Binding this site means satisfying two kinds of surface at once. The target shows a helical face where greasy side chains sit among charged and polar ones, so a binder has to bury the first without stranding the second. The target is a HEPN domain-containing protein from an unclassified *Mesorhizobium*, and the binder is a nanobody. Every statement about binding here goes back to a computed estimate of interface quality, and the structures are modelled too; nothing has been measured.

Target: MDYDLRIKKAMAEAEEKAWEALAGYKFIMFGYHASRWVNYKNLLGEHRANPFFLMVDMAQKKVNSWSS

Starting nanobody, numbered sequentially along the chain: QVQLVESGGGVVQAGGSLRLSCAASGSISNILGYAWYRQAPGNVRRLVAAIKAGNGATNYEDSVRGRFTISRDNAENTVSLQMNSLKPEDTAIYYCNVVQISPVTGGVIQSWGQGTQVTVSS

Co-folded model of the target and the binder:
Amino acid sequence: MDYDLRIKKAMAEAEEKAWEALAGYKFIMFGYHASRWVNYKNLLGEHRANPFFLMVDMAQKKVNSWSS
Amino acid sequence: QVQLVESGGGVVQAGGSLRLSCAASGSISNILGYAWYRQAPGNVRRLVAAIKAGNGATNYEDSVRGRFTISRDNAENTVSLQMNSLKPEDTAIYYCNVVQISPVTGGVIQSWGQGTQVTVSS
């Protein structure tokens, strides 16, 4: 059994389902699948950009503007 | 179906050591890996260390690298975290995480422990 392949497939599935959930305004399901993606990336230990980085960056800039 | 039993948490002075242990039981199938995460008050749960079951490759958060060691015992379905040179900023609830192939669906799933408190006093 190729364990890394199984984790990578689950990671790709989580990414797809996270985008689908977000597109449908299903924020609870988005959080669930996005967290799965992060956990699987952490287990693999690979340097891989979070596919939701642009959205997180926008949110960080908005929140940081509250303190300035 | 899967129970994760954590132990080893407690209160320790800065510079001290603790060893966390997590035993998986119940409907265990092919374990793909283990991890420890932690959550300090007011913060999100973040990775501390992960270990792959196949090749034993590890991944550590930068702030614990060199001080913490994750290890596993596949025969016992147990993961441990040796924490040395503890600092007050290591204070958090530590959670055990297991990633496995579900014996029911055949898909990849994860399970979480209830958490164990680690408090490092200065």

On the target, Y3, I7, A10, Y40, N42 and L43 offer surface to pack against, while D4, R6, R36 and N39 bring charge or hydrogen-bonding groups. In the starting model, the binder's L32 (CDR1) packs on Y3 and I7. In CDR2, A50 lies against L43 and K52 forms a salt bridge with D4. CDR3 supplies V99 and V108 against Y40, I101 against M1 and R6, and Q110 beside N39. This is the first baseline.

## I31L and L32S

Both mutations fall in CDR1. I31 only grazes the target's Y3, while L32 packs on Y3 and I7. The I31L, L32S variant's predicted affinity probably sinks far below the baseline, which stands. The model offers no trustworthy placement for either new side chain. A likely factor is that serine is too small and polar to replace leucine's greasy contact, though I31L could also contribute.

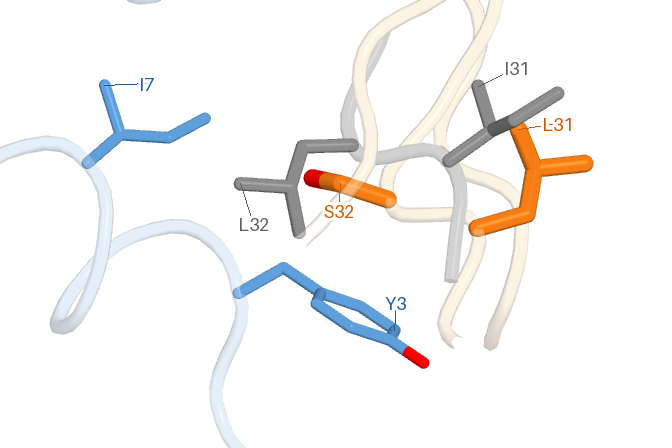
Close-up of I31L and L32S, with the old side chains in gray, the new ones in orange and the target's Y3 and I7 in blue. Only one of the repeated predictions is pictured each time, with dashes for its possible hydrogen bonds; the discussion ignores those that don't recur across predictions.

## L32Y and A50Y

L32 again changes, this time to tyrosine, together with A50 in CDR2, a small residue resting on the target's L43. Relative to the baseline, predicted binding deteriorates badly, and the baseline is kept. Neither tyrosine is placed with confidence. Two bulky rings probably ask for more room than a leucine and an alanine occupied, but the pair can't be separated.

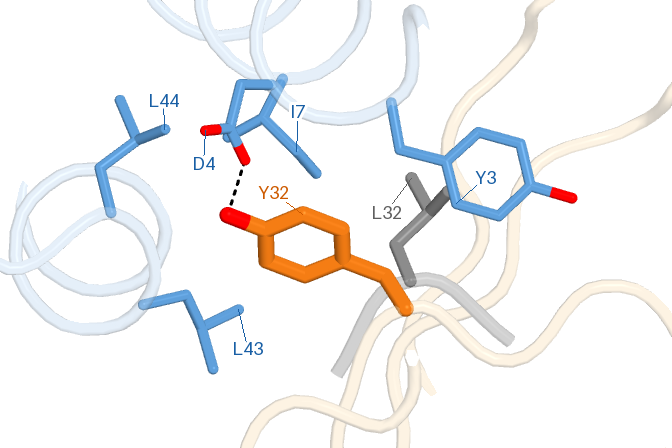
Close-up of L32Y beside the target's Y3, D4, I7, L43 and L44.

## G54S and G106N

G54, in CDR2, has no side chain and only skims the target's Y3. G106, in CDR3, makes a hydrogen bond to R6 through its backbone. Together, G54S and G106N leave the binder a stronger one by prediction, and this mutant becomes the baseline. S54 now hydrogen-bonds to D4, N106 keeps the backbone bond to R6, and K52 also packs on L44. The serine hydroxyl plausibly helps by giving D4 a polar partner that glycine couldn't.

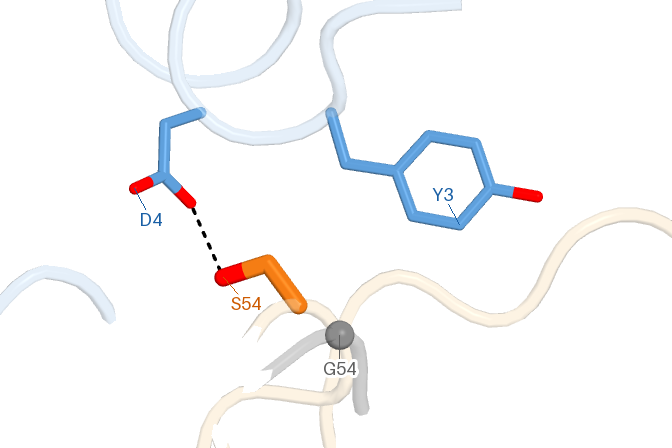
Close-up of G54S beside the target's Y3 and D4.

## N106G and Q110D

This mutant returns N106 to glycine and changes Q110, the CDR3 residue that packs on and hydrogen-bonds to the target's N39. It seems that the pair, placed in the baseline, is strongly unfavorable to predicted binding, so the baseline holds. Both new residues lack a reliable pose. Aspartate is shorter than glutamine and charged, but the contacts don't show which of these differences matters, or how much N106G adds.

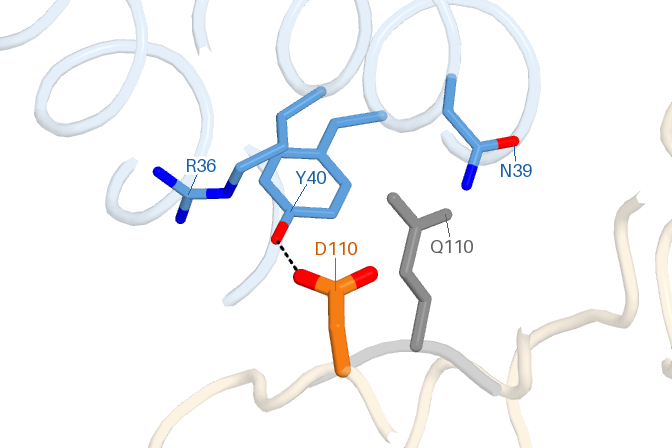
Close-up of Q110D beside the target's R36, N39 and Y40.

## S102D and N106G

N106G returns, now with S102D, also in CDR3. S102 has no steady contact with the target; N106 holds R6 through its backbone. With both mutations present, the binder's predicted hold on the target should stay about the same, and the baseline isn't replaced. D102 still finds no steady partner, and G106 keeps the backbone bond to R6. That bond doesn't need the asparagine side chain, which may be why its loss costs little here.

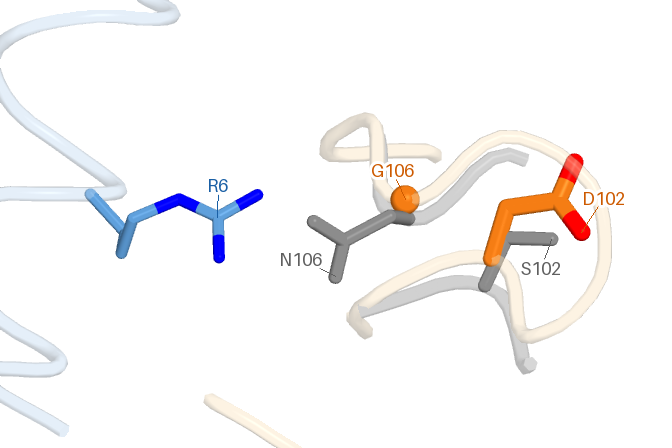
Close-up of S102D and N106G beside the target's R6.

## K52Y and V99Y

K52, in CDR2, forms a salt bridge with the target's D4 and packs on D4, L43 and L44. V99, in CDR3, packs on Y40 and L43. Both become tyrosine. Per the model, the pair probably lowers affinity for the target by a wide margin, and the baseline remains. No dependable pose emerges for either ring. Tyrosine has no positive charge to pair with D4, a likely part of the loss, though V99Y may share the blame.

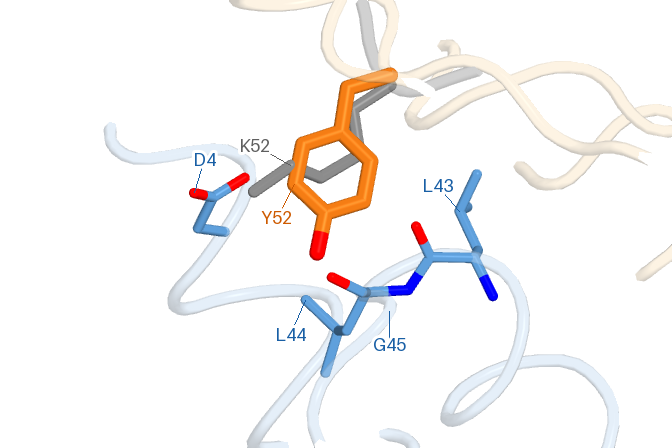
Close-up of K52Y, laid onto the earlier design's pose, beside the target's D4, L43, L44 and G45.

## G33L and I51F

G33 in CDR1 and I51 in CDR2 each come only lightly against the target's L43. The mutations make both side chains larger. The G33L, I51F variant's predicted affinity probably falls far below the baseline, which is retained. The new positions can't be modelled with confidence. Added bulk at two places with little existing contact may disturb the fit, but neither mutation is tested alone.

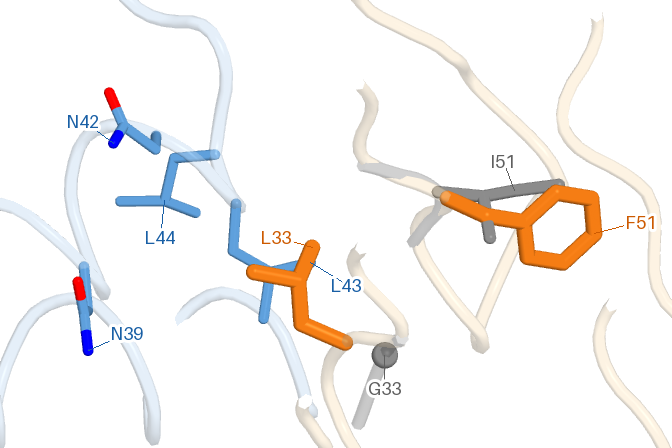
Close-up of G33L and I51F, laid onto the earlier design's pose, beside the target's N39, N42, L43 and L44.

## L32Q and A50G

L32, against Y3 and I7, becomes glutamine, while A50, against L43, loses its methyl group. Compared with the baseline, predicted binding worsens greatly, and the mutant is set aside. Neither residue has a reliable placement. Both mutations remove nonpolar surface, and glutamine also puts a polar amide where leucine met greasy neighbors; that is a reasonable explanation for the pair, not for either one alone.

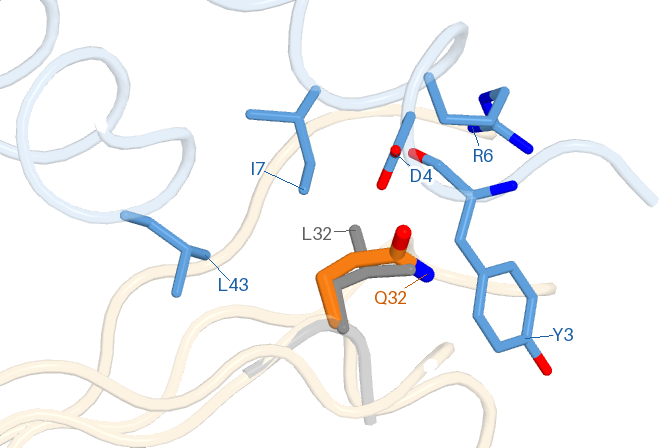
Close-up of L32Q, laid onto the earlier design's pose, beside the target's Y3, D4, R6, I7 and L43.

## A50T and V99M

Here A50, packed on L43, becomes threonine, and V99, packed on Y40 and L43, becomes methionine. The two leave the binder a weaker one by prediction, by a plain margin rather than a drastic one, and the baseline stays. T50 adds contact with N42 and M99 adds contact with N39. Elsewhere, L32 no longer packs on I7, S54 gives up its hydrogen bond to D4, and N59 loses its bond to the backbone of N42. The larger side chains probably gain local contact at the expense of the wider fit.

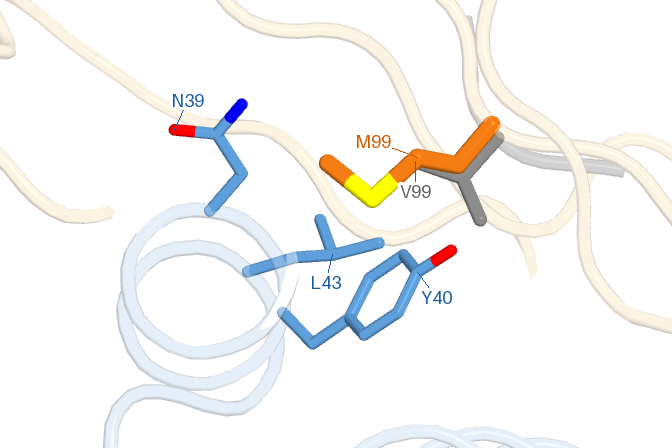
Close-up of V99M beside the target's N39, Y40 and L43.

## I31L and Y34P

I31 and Y34 both sit in CDR1, the first just touching the target's Y3 and the second just touching L43. It seems that I31L with Y34P, placed in the baseline, is highly unfavorable to predicted binding, so nothing is carried forward. Neither new residue is confidently posed. Proline restricts the backbone, which may upset the loop, but I31L can't be cleared.

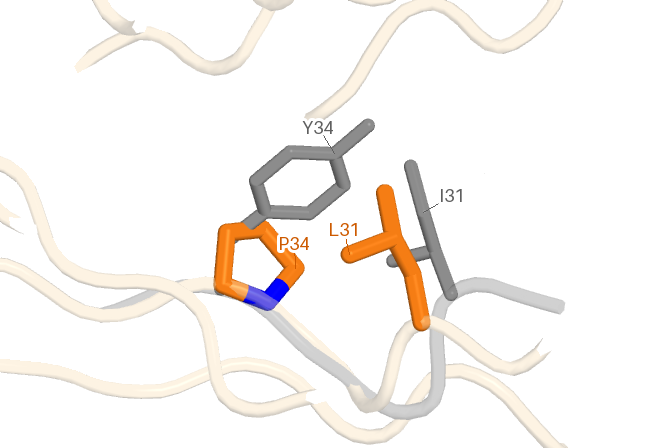
Close-up of I31L and Y34P, laid onto the earlier design's pose, with no target residue close enough to be drawn.

## K52E and G107A

K52 is the lysine paired with the target's D4 and packed along L43 and L44. G107, in CDR3, lightly touches R6. With K52E and G107A present, the binder's predicted hold on the target should loosen severely, and the baseline survives. The model can't settle either residue. Glutamate would put a negative charge where lysine faced the negative D4, so repulsion is a likely cause; any share due to G107A is unknown.

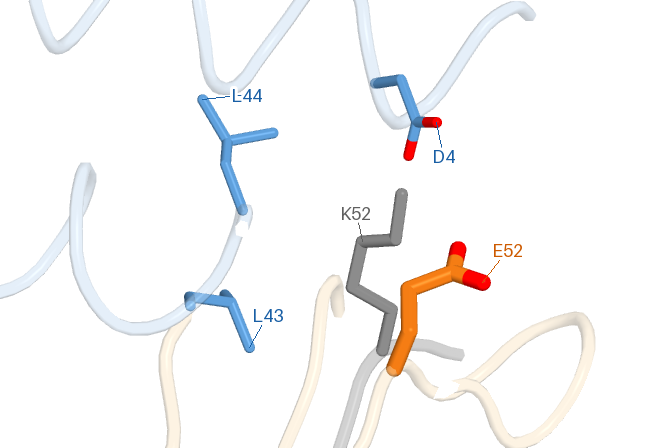
Close-up of K52E, laid onto the earlier design's pose, beside the target's D4, L43 and L44.

## Y34S and I109V

Y34 in CDR1 makes slight contact with the target's L43, and I109 in CDR3 makes slight contact with Y40. Both are trimmed. Per the model, the pair probably leaves affinity for the target about where it was, and the baseline is unchanged. S34 and V109 keep the same faint contacts, while the backbone of V108 gains a hydrogen bond to R36. Since the original side chains contributed little direct contact, shortening them plausibly costs little.

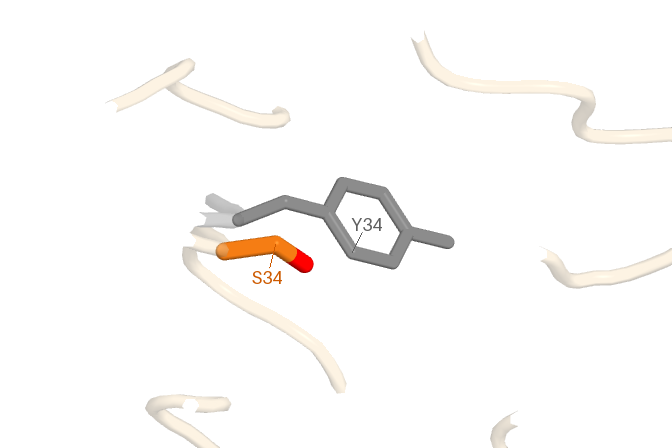
Close-up of Y34S, with no target residue close enough to be drawn.

## L32W and Q110Y

L32 packs on Y3 and I7; Q110 packs on and hydrogen-bonds to N39. Both now become large aromatics. This variant's predicted affinity probably drops far below the baseline, which stays in place. W32 reaches Y3, I7 and L43 and hydrogen-bonds to D4, while Y110 keeps the bond to N39 and packs on Y40 and L43. Yet the whole pose shifts: A50 loses L43, and Y37 loses its hydrogen bond to N42. The bulk probably displaces other contacts, so richer local contact doesn't mean a better interface.

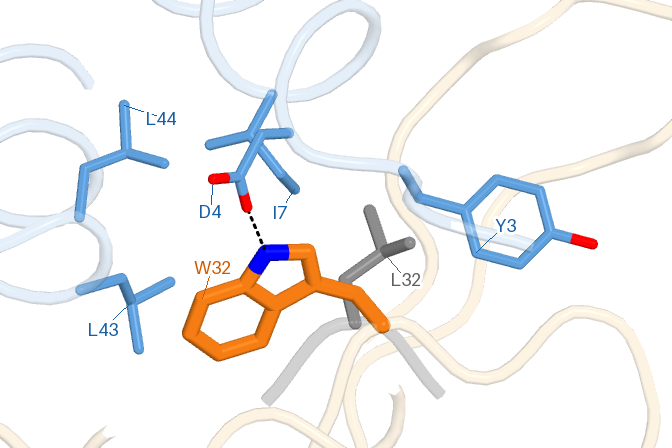
Close-up of L32W beside the target's Y3, D4, I7, L43 and L44.

## G33F and N106W

G33, in CDR1, barely meets the target's L43, and N106, in CDR3, bonds to R6 through its backbone. Each receives a large aromatic side chain. Against the baseline, predicted binding declines sharply, and the mutant is dropped. Neither ring has a believable pose. Crowding is the likely reason, but the model doesn't say which ring causes it.

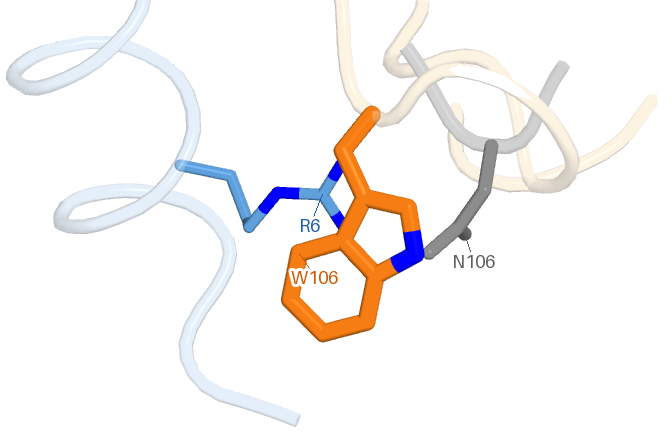
Close-up of N106W, laid onto the earlier design's pose, beside the target's R6.

## I101V and Q110P

Both mutations are in CDR3. I101 packs on the target's M1 and R6, and Q110 packs on and hydrogen-bonds to N39. The pair leaves the binder a stronger one by prediction, and it becomes the new baseline. V101 keeps R6 but gives up M1, P110 packs on R36 instead of N39, and the backbone of V108 now hydrogen-bonds to R36. Proline's rigidity may help hold the loop, but the contacts don't prove it, and the two mutations can't be credited separately.

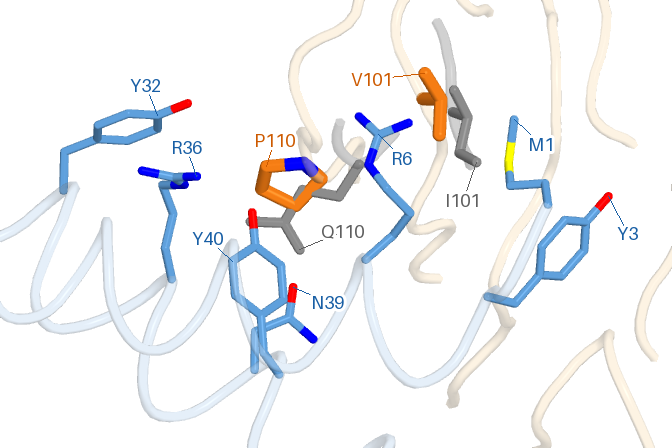
Close-up of I101V and Q110P beside the target's M1, Y3, R6, Y32, R36, N39 and Y40.

## L32E and V99W

In the new baseline, L32 still packs on Y3 and I7, and V99 on Y40 and L43. Glutamate replaces the first and tryptophan the second. It seems that this pair is deeply unfavorable to predicted binding, so the baseline persists. Neither side chain can be placed reliably. A charge against Y3 and I7 is a poor match for greasy surface, and tryptophan is far bulkier than valine; either could be responsible.

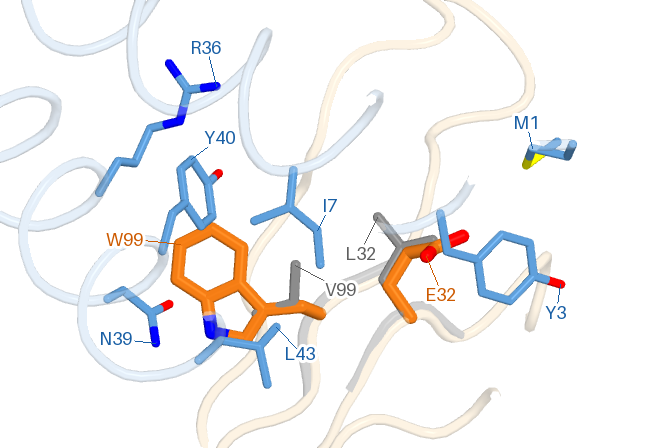
Close-up of L32E and V99W, laid onto the earlier design's pose, beside the target's M1, Y3, I7, R36, N39, Y40 and L43.

## L32I and G107N

L32 becomes isoleucine, a close relative of similar size, and G107, which brushes R6, becomes asparagine. With both present, the binder's predicted hold on the target should loosen plainly, though not drastically, and the baseline remains. I32 still packs on Y3 and I7, and N107 still brushes R6, but the binder's N30 loses its hydrogen bond to Y3. The changed side-chain shape at position 32 may contribute, though G107N is just as open to suspicion.

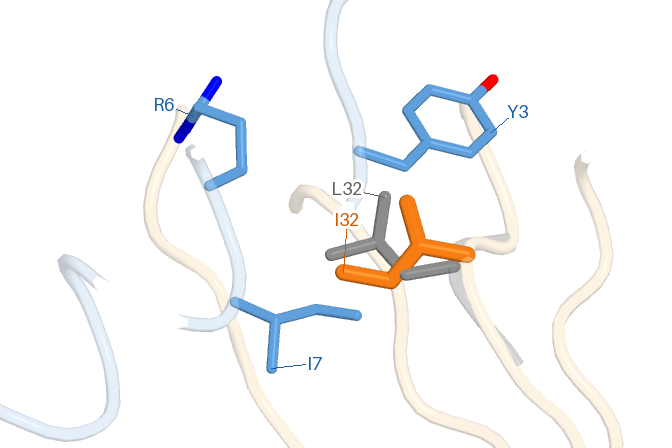
Close-up of L32I beside the target's Y3, R6 and I7.

## The best design and what the target wants

The best design carries G54S, G106N, I101V and Q110P, and is predicted to bind far better than the start, with moderate confidence in its modelled interface.

Final nanobody: QVQLVESGGGVVQAGGSLRLSCAASGSISNILGYAWYRQAPGNVRRLVAAIKASNGATNYEDSVRGRFTISRDNAENTVSLQMNSLKPEDTAIYYCNVVQVSPVTNGVIPSWGQGTQVTVSS

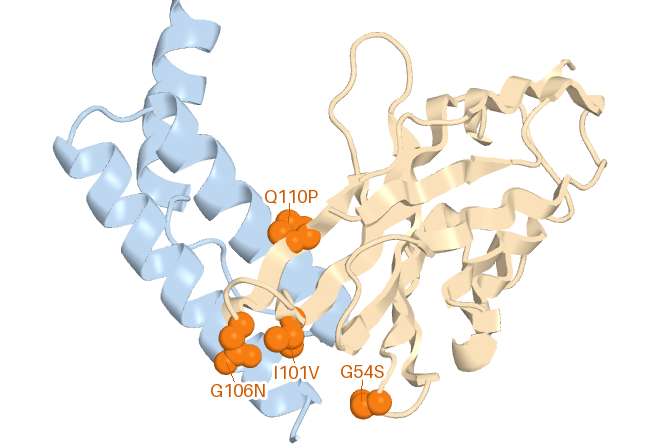
The whole final complex, with the target in pale blue, the binder in pale orange and the side chains that differ from the start as orange spheres.

The predictions favor a compact greasy core with a few well-placed polar contacts. At position 32, leucine suits the target's Y3 and I7: every replacement tried there accompanies a loss, whether polar, charged, aromatic or merely reshaped, although always with a second mutation. Small A50 and V99 fit around L43 and Y40; larger side chains there come with weaker predictions, as does glycine at 50.

K52 should stay positive to face D4, since neither tyrosine nor glutamate is tolerated in the pairs tested. A small polar serine at 54 is a sensible companion: it bonds to D4 when introduced, though it packs on Y3 in the final model. At 106, the backbone contact with R6 appears to matter more than the asparagine side chain, and tryptophan is a poor bet. Proline at 110, beside R36, is favored together with valine at 101, while aspartate and tyrosine at 110 appear only in losing pairs.

Avoid bulk at G33, negative charge facing D4, and polar groups pressed against Y3 and I7. Y34 seems to tolerate serine but perhaps not proline. Above all, judge a mutation by the whole interface, because a larger side chain can gain contacts of its own while the binder is predicted to lose its hold.